The protein component of bacterial ribonuclease P posed a mixed chemical problem. At the site considered here, lysines and arginines lay alongside aromatic and aliphatic side chains, so a binder had to cover greasy surface while accommodating positive charge. The binder was a nanobody, and each round compared one swap with the incumbent, the best design so far. All structures and binding effects described here were predicted by computation, and none was measured.

Target sequence: MSPLSWPRSRRLLASSRFTACYEQGRKFYTRHFVLFVLSRVDAGEGLRLGLTVSRKVGRAVRRNRIRRVLREFFRLHQEDIDRPFDIVVVPKRNLDPKTVDLALVEQEFPPVLSRVLREAPAAAHHERP

Starting nanobody: EVQLVESGGGLVQAGGSLRLSCAASGFDDYLSFIGWYRQAPGKQRVVVASIREDGNTSYSNSVKGRFTISRDNAKNTVYLQMNSLKPEDTAVYYCAKFILDQSGDDFSYYRYWGQGTQVTVSS

Structure prediction before any mutation:
């Protein structure tokens, strides 16, 4: 089917996976967001995306728009980061929620995703501190 | 300051119900999620249920269909309704809150635990 679809399997839903990203993942920063990236060693292919948008960001309608814009970006760019990553995206406190649109995300995310591909290899399972 | 106070534990016969409460002071602006964990004697502490800031819930397979997590934002309280209890549910139940905190450009992840409440299910 279309490479631009975004099925439920691309969505990170379980709280345990969010916790794993926060505790074991690597942090990557854009100007207004942080990405927690964890390489998967389990079954499944490709990227799964989780979003944590604090109530401090705004009312529910605005938070849902931010989520929709972020999902749309990852849907359009999923071939550029087709790796078995769990990624949780969190807005930083300096984000003005009124400014969030696809153009903002298109400006901020490609450079950081290039760093993710370079710096977050899949071989994390045996290098335990 | 972050404080979590659990209540509602006790002794109940198998098949019965209990409702646990977690009162969470100082939390409204910092929630990533709140969860219930349990630790049976001699076992590791494991996740039971969680509720994220957007209202999404998650359950372990051992409690799906029997336990329900919910949140009352007006009271800053998270609940765990436990139905059809089994002796295997006997444990100390802990409320936990996970917070992403930003200082300057850095993010730090904190986990806070309550003191725990005992649930004992007799056969």
């Amino acid at each position: 089917m279309s490479p631009l679809s975004w099925p439920r399997s691309r969505r990170l839903l379980a709280s345990s996976r969010f916790t794993a990203c926060y505790e074991q993942g690597r942090k990557f920063y854009t100007r207004h967001f942080v990405l927690f990236v964890l390489s998967r060693v389990d079954a499944g292919e490709g990227l799964r995306l989780g979003l944590t948008v604090s109530r401090k960001v705004g009312r529910a309608v605005r938070r849902n728009r931010i989520r929709r814009v972020l999902r749309e970006f990852f849907r359009l760019h999923q071939e550029d980061i087709d790796r078995p990553f769990d990624i949780v995206v969190v807005p930083k406190r300096n984000l003005d929620p009124k400014t969030v649109d696809l153009a903002l995300v298109e400006q901020e995310f490609p450079p950081v995703l290039s760093r993710v591909l370079r710096e977050a290899p899949a071989a994390a399972h045996h290098e335990r501190p | 300051e972050v404080q979590l106070v659990e209540s509602g534990g006790g002794l109940v016969q198998a098949g019965g119900s209990l409702r646990l409460s977690c009162a969470a002071s100082g939390f409204d602006d910092y929630l990533s999620f709140i969860g219930w964990y349990r630790q049976a004697p001699g076992k590791q502490r494991v996740v039971v249920a969680s509720i994220r800031e957007d209202g999404n819930t998650s359950y372990s397979n051992s409690v799906k269909g029997r336990f329900t997590i919910s949140r009352d934002n007006a009271k800053n309280t998270v609940y765990l309704q436990m139905n059809s209890l089994k002796p295997e549910d006997t444990a100390v139940y802990y409320c936990a809150k996970f917070i992403l905190d930003q200082s300057g450009d850095d993010f730090s992840y904190y986990r806070y635990w309550g003191q725990g409440t005992q649930v004992t299910v007799s056969s």

Residues are numbered sequentially along each chain, not by an antibody scheme.

## Round 1: Asp29Pro

In the binder's first recognition loop, CDR1, Asp29 lay against target Lys56 and hydrogen-bonded through its backbone to target Ser54. Following Asp29Pro, the binder was predicted to bind more strongly, and the swap was kept.

Pro29 only grazed Lys56, but binder Tyr30 took over the Ser54 bond and reached target Pro91, while binder Leu31 met target Thr52. Proline restricts the backbone and may have shaped the loop to its neighbours' advantage.

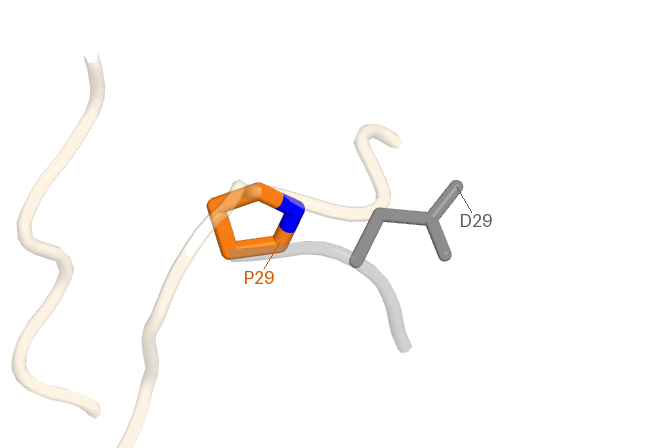
Asp29Pro, with the old binder laid onto the new pose, the old side chain gray and the new orange; target residues, blue in close-ups, are too distant to appear. Each close-up shows one of several predicted models, with close polar atoms joined by dashes; the discussion ignores those that don't recur across predictions.

## Round 2: Ser58Asp

Ser58 in CDR2 hydrogen-bonded to target Ser15. Introduced into the binder, Ser58Asp gave an improved predicted affinity and was carried forward.

Asp58 kept that bond, nestled against Ser15 and also bonded to its backbone, although binder Phe33 lost touch with target Thr19. A carboxylate can accept hydrogen bonds from both hydroxyl and amide groups, which probably suited this helical serine.

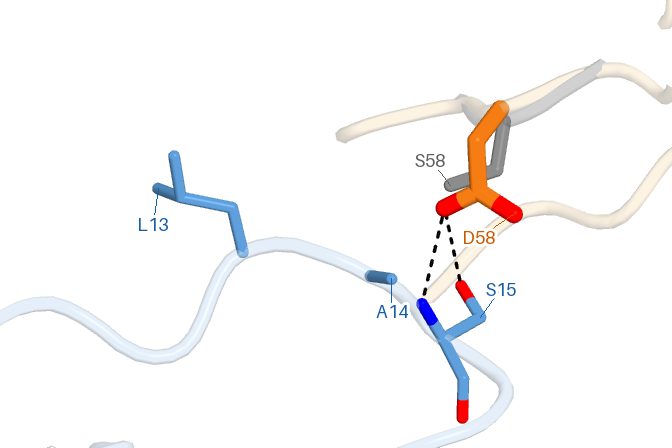
Ser58Asp beside target Leu13, Ala14 and Ser15.

## Round 3: Asp105Gly

Asp105 in CDR3 formed a salt bridge with target Lys92. The Asp105Gly variant's computed affinity decreased, so aspartate stayed.

Glycine made no lasting contact, and the bridge between binder Asp28 and target Lys56 gave way to a backbone hydrogen bond. Lost charge pairing, perhaps with a looser loop, was the likely cost.

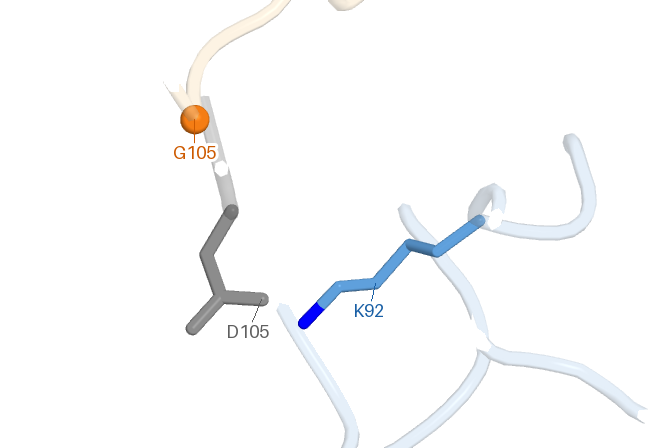
Asp105Gly beside target Lys92.

## Round 4: Leu31Ile

Leu31 in CDR1 rested against target Thr52, Ser54 and Val90. Calculations indicated that Leu31Ile favored complex formation, and the variant became the incumbent.

Ile31 touched the same residues. Elsewhere, binder Phe33 gained target Phe18 and Thr19, while binder Ser50 and Leu100 let go of target Ser15 and Val90, respectively. Branching closer to the backbone may have seated CDR1 better.

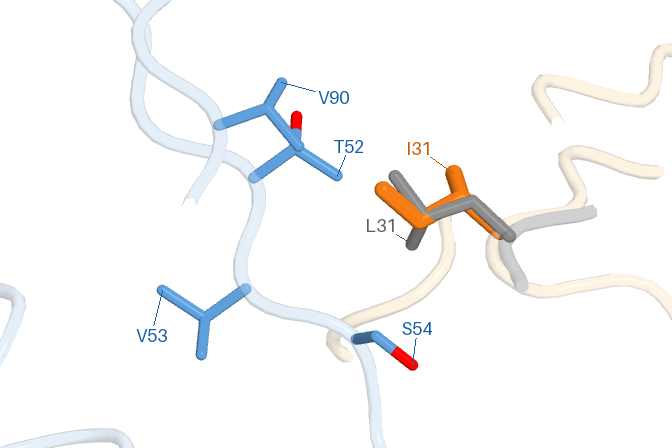
Leu31Ile among target Thr52, Val53, Ser54 and Val90.

## Round 5: Tyr30Glu

Tyr30 in CDR1 contacted target Ser54, Lys56 and Arg93, with hydrogen bonds to Ser54 and the backbone of Pro91. In predicted binding, Tyr30Glu made the binder far inferior to the incumbent, and it was rejected.

Glu30 merely brushed Ser54 and Lys56. Even among basic residues, a negative charge apparently could not replace the ring's packing and the lost hydrogen bonds.

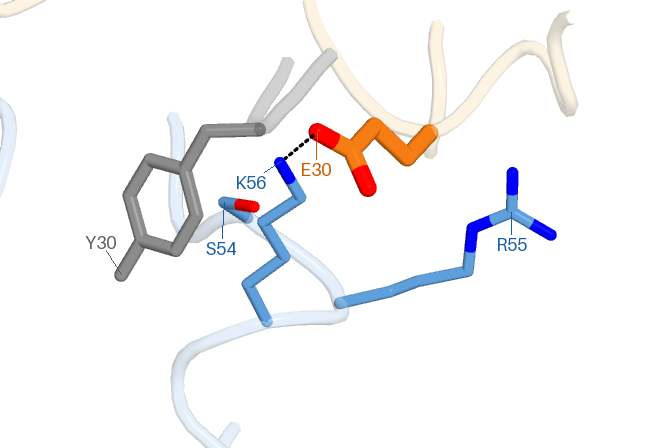
Tyr30Glu near target Ser54, Arg55 and Lys56, with the old binder laid onto the new pose.

## Round 6: Leu100Phe

Leu100 in CDR3 sat against the target's aromatic Tyr22 and Phe36. Following Leu100Phe, the binder was expected to bind much more weakly, so leucine remained.

Phe100 kept those partners and added target Val90, but binder Tyr30 lost its bond to target Ser54, and binder Ile31 left Thr52 and Ser54. The bulkier ring may have pushed CDR1 out of place, trading a local gain for a larger loss.

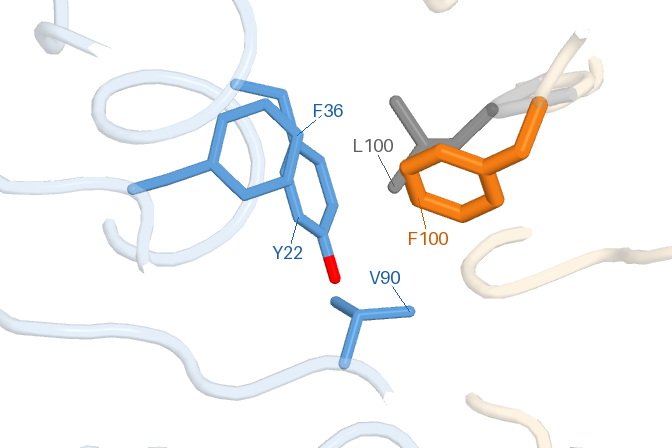
Leu100Phe with target Tyr22, Phe36 and Val90.

## Round 7: Asp58Tyr

Binder Asp58 hydrogen-bonded to the side chain and backbone of target Ser15. Introducing Asp58Tyr compromised the modelled affinity, and the swap was dropped.

Tyr58 leaned on target Ala14 instead, and binder Arg52 also lost its hold on Ser15. New interactions, including a salt bridge from binder Asp54 to target Arg67, seemingly did not repay the disruption around that serine.

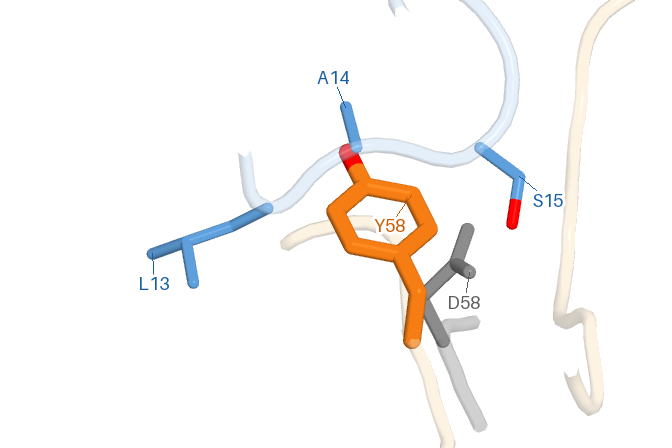
Asp58Tyr beside target Leu13, Ala14 and Ser15.

## Round 8: Tyr109Phe

Tyr109 in CDR3 lay along target Tyr22 and Glu23. The Tyr109Phe variant's predicted affinity was roughly maintained, and the incumbent kept its tyrosine.

Phe109 preserved those contacts and also reached target Thr19, suggesting that the hydroxyl contributed little.

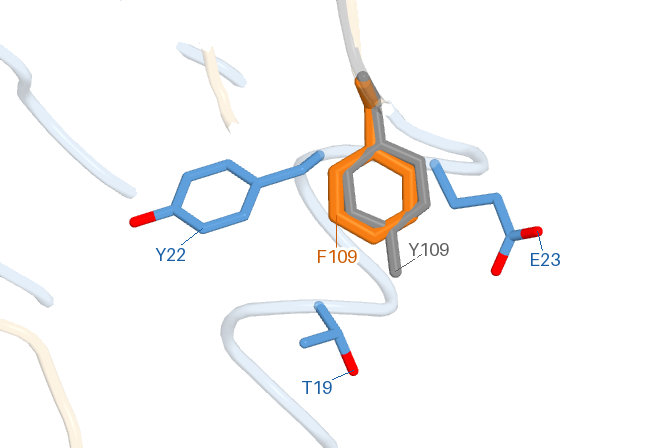
Tyr109Phe with target Thr19, Tyr22 and Glu23.

## Round 9: Asp28Glu

Asp28 in CDR1 formed a salt bridge with target Lys56. Calculations indicated that Asp28Glu was about neutral toward complex formation, and it was not adopted.

The longer Glu28 only skimmed Lys56, while binder Glu53 gained a backbone hydrogen bond to target Arg55 and binder Arg111 met target Pro129. Either the bridge was worth little or these gains offset its loss.

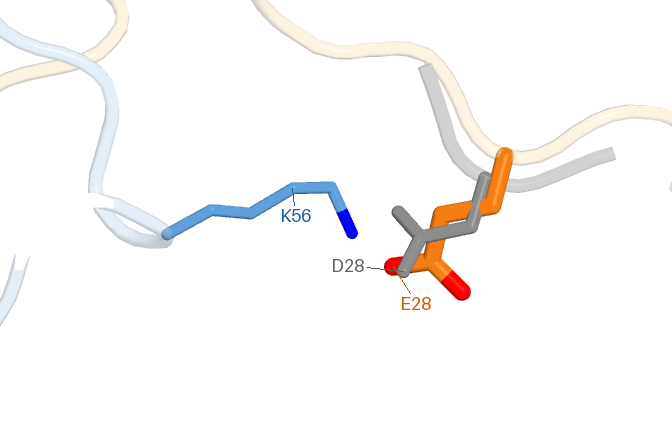
Asp28Glu beside target Lys56.

## Round 10: Phe107Leu

Phe107 in CDR3 covered target Val34, Phe36, Val90 and Lys92, and its backbone bonded to target Lys27. In computed binding, Phe107Leu left the binder on par with the incumbent, which stayed in place.

Leu107 retained all but the Lys92 contact, though binder Gln102 lost the bond from its backbone to target Arg93. This greasy patch apparently accepted an aliphatic partner about as readily as an aromatic one.

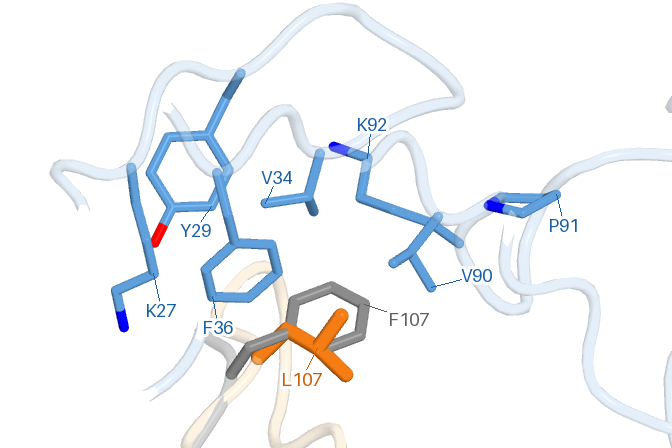
Phe107Leu among target Lys27, Val34, Phe36, Val90 and Lys92.

## Round 11: Arg52Gln

Arg52 in CDR2 hydrogen-bonded to target Ser15 and the backbone of Leu13, and pressed against Ser15 and Phe18. Following Arg52Gln, the binder was predicted to bind more weakly, so arginine was retained.

Gln52 kept only the Ser15 hydrogen bond. It probably lacked the reach and the broad guanidinium group needed to engage these partners together.

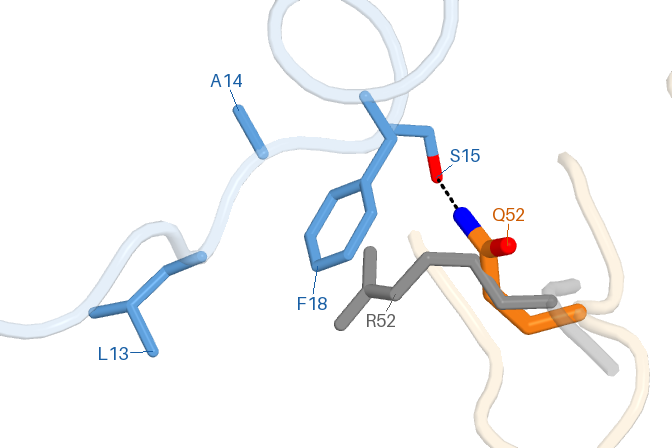
Arg52Gln with target Leu13, Ala14, Ser15 and Phe18.

## Round 12: Phe33Ile

Phe33 in CDR1 touched the target's helical Phe18, Thr19 and Tyr22. Introduced into the binder, Phe33Ile improved the computed affinity, making a new incumbent.

Ile33 touched only Thr19, and nothing was gained elsewhere, so the contacts did not explain the result. Relief of crowding was one possibility.

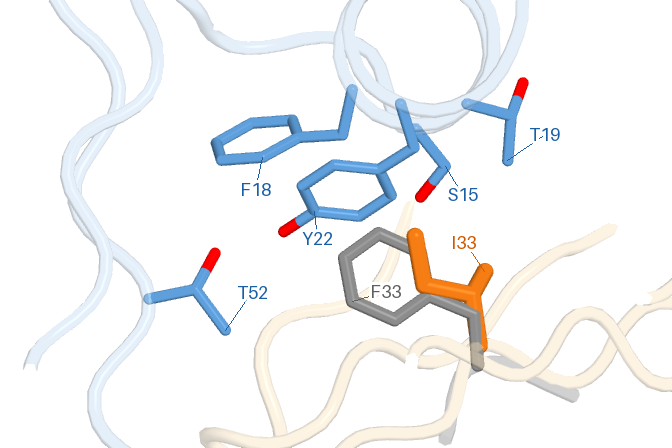
Phe33Ile near target Phe18, Thr19 and Tyr22.

## Round 13: Arg52Lys

Binder Arg52 still engaged target Leu13, Ser15 and Phe18. The Arg52Lys variant's modelled affinity decreased, and it was set aside.

Lys52 preserved the charge, the packing and the Leu13 bond, but not the hydrogen bond to Ser15. Glutamine and lysine each reproduced only part of arginine's role, suggesting that the whole combination mattered.

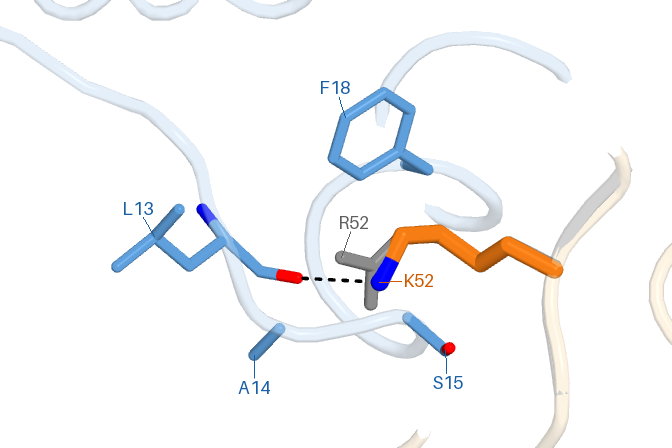
Arg52Lys with target Leu13, Ala14, Ser15 and Phe18.

## Round 14: Gln102Glu

Gln102 in CDR3 lay against target Lys92 and Arg93 and hydrogen-bonded with the latter. Calculations indicated that Gln102Glu disfavored complex formation, so glutamine stayed.

Glu102 gained a salt bridge to Arg93, but its own backbone no longer bonded to that residue, and binder Asp105 lost its bridge to Lys92. Another carboxylate in an already acidic loop may have disturbed the existing pairings.

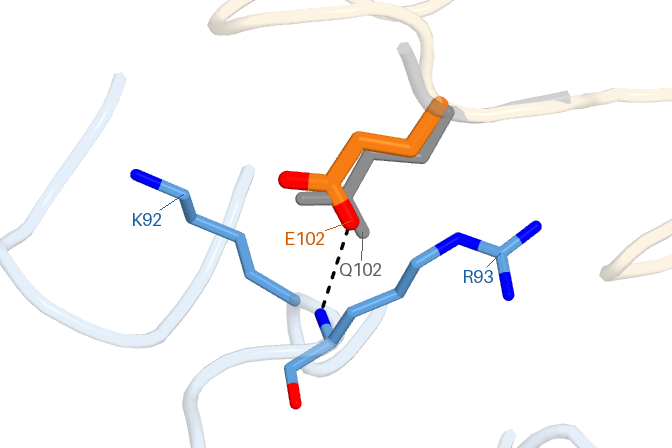
Gln102Glu beside target Lys92 and Arg93.

## Round 15: Tyr30Leu

Binder Tyr30 still spanned target Ser54, Lys56, Pro91 and Arg93. In modelled binding, Tyr30Leu made the binder greatly inferior to the incumbent, and it was discarded.

Leu30 held on to Ser54 and Arg93 but lost Lys56 and the Pro91 hydrogen bond, while binder Asn73 lost its bond to target Arg55. Together with the glutamate result, this suggested a need for tyrosine's ring, its hydroxyl or both.

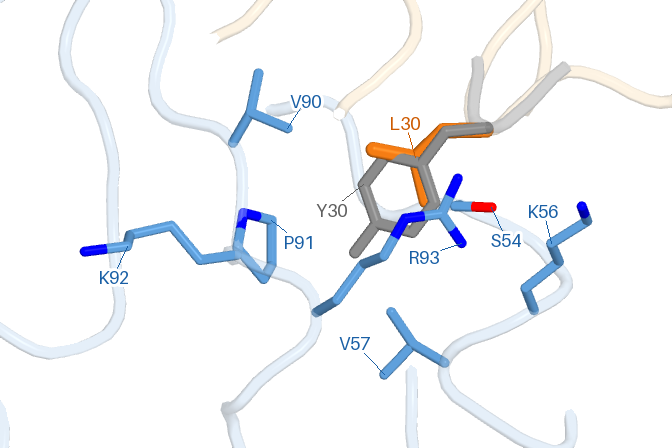
Tyr30Leu among target Ser54, Lys56, Pro91 and Arg93.

## Round 16: Ile33Ser

Binder Ile33 rested on target Thr19. Following Ile33Ser, the binder was expected to bind more weakly, so isoleucine remained.

Ser33 had no persistent partner, and binder Phe98 also slipped off Thr19. The position seemed to need some nonpolar bulk, though less than phenylalanine supplied.

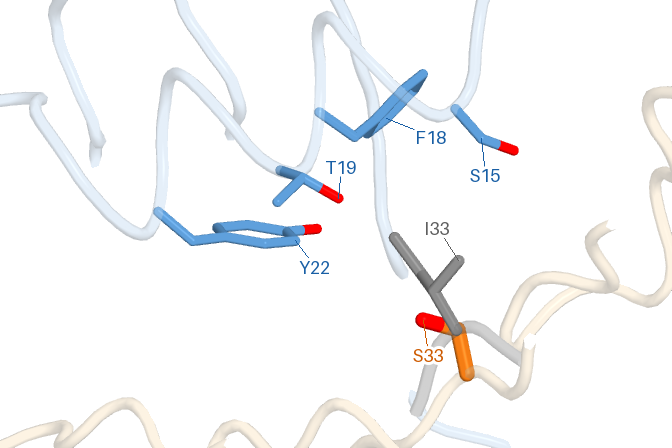
Ile33Ser near target Ser15, Phe18, Thr19 and Tyr22.

## The resulting design

The best design overall carried Asp29Pro, Leu31Ile, Phe33Ile and Ser58Asp, and its predicted binding was far better than that of the starting nanobody.

Final nanobody: EVQLVESGGGLVQAGGSLRLSCAASGFDPYISIIGWYRQAPGKQRVVVASIREDGNTDYSNSVKGRFTISRDNAKNTVYLQMNSLKPEDTAVYYCAKFILDQSGDDFSYYRYWGQGTQVTVSS

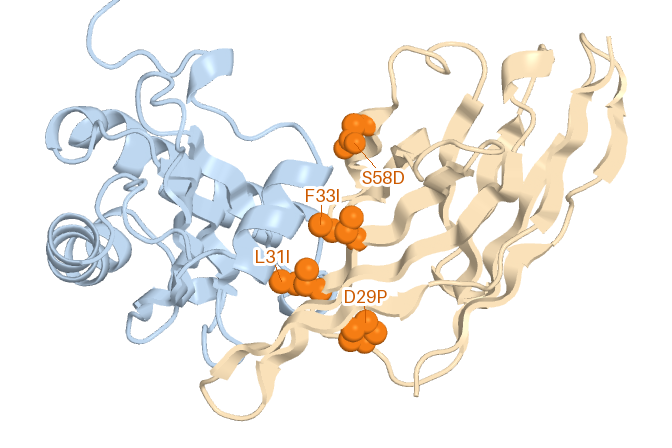
The whole final complex, with the target pale blue, the binder pale orange and the side chains that differ from the start as orange spheres.

In the binder's CDR1, the predictions favored proline at 29, tyrosine at 30 to reach from target Ser54 to Pro91, and isoleucine at 31 and 33. In CDR2, they favored arginine at 52 and a short carboxylate at 58, both hydrogen-bonding to target Ser15. In CDR3, they favored leucine at 100 against target Tyr22 and Phe36, neutral glutamine at 102, and aspartate at 105 to pair with target Lys92. There was latitude for either acid at 28, phenylalanine or leucine at 107, and tyrosine or phenylalanine at 109.

The predictions weighed most heavily against replacing binder Tyr30 or enlarging Leu100. They also disfavored glutamine or lysine at 52, tyrosine at 58, serine at 33 and glycine at 105. Despite the site's positive charge, new acids at 30 and 102 were unfavorable, and an added carboxylate was favored only where it extended existing hydrogen bonding.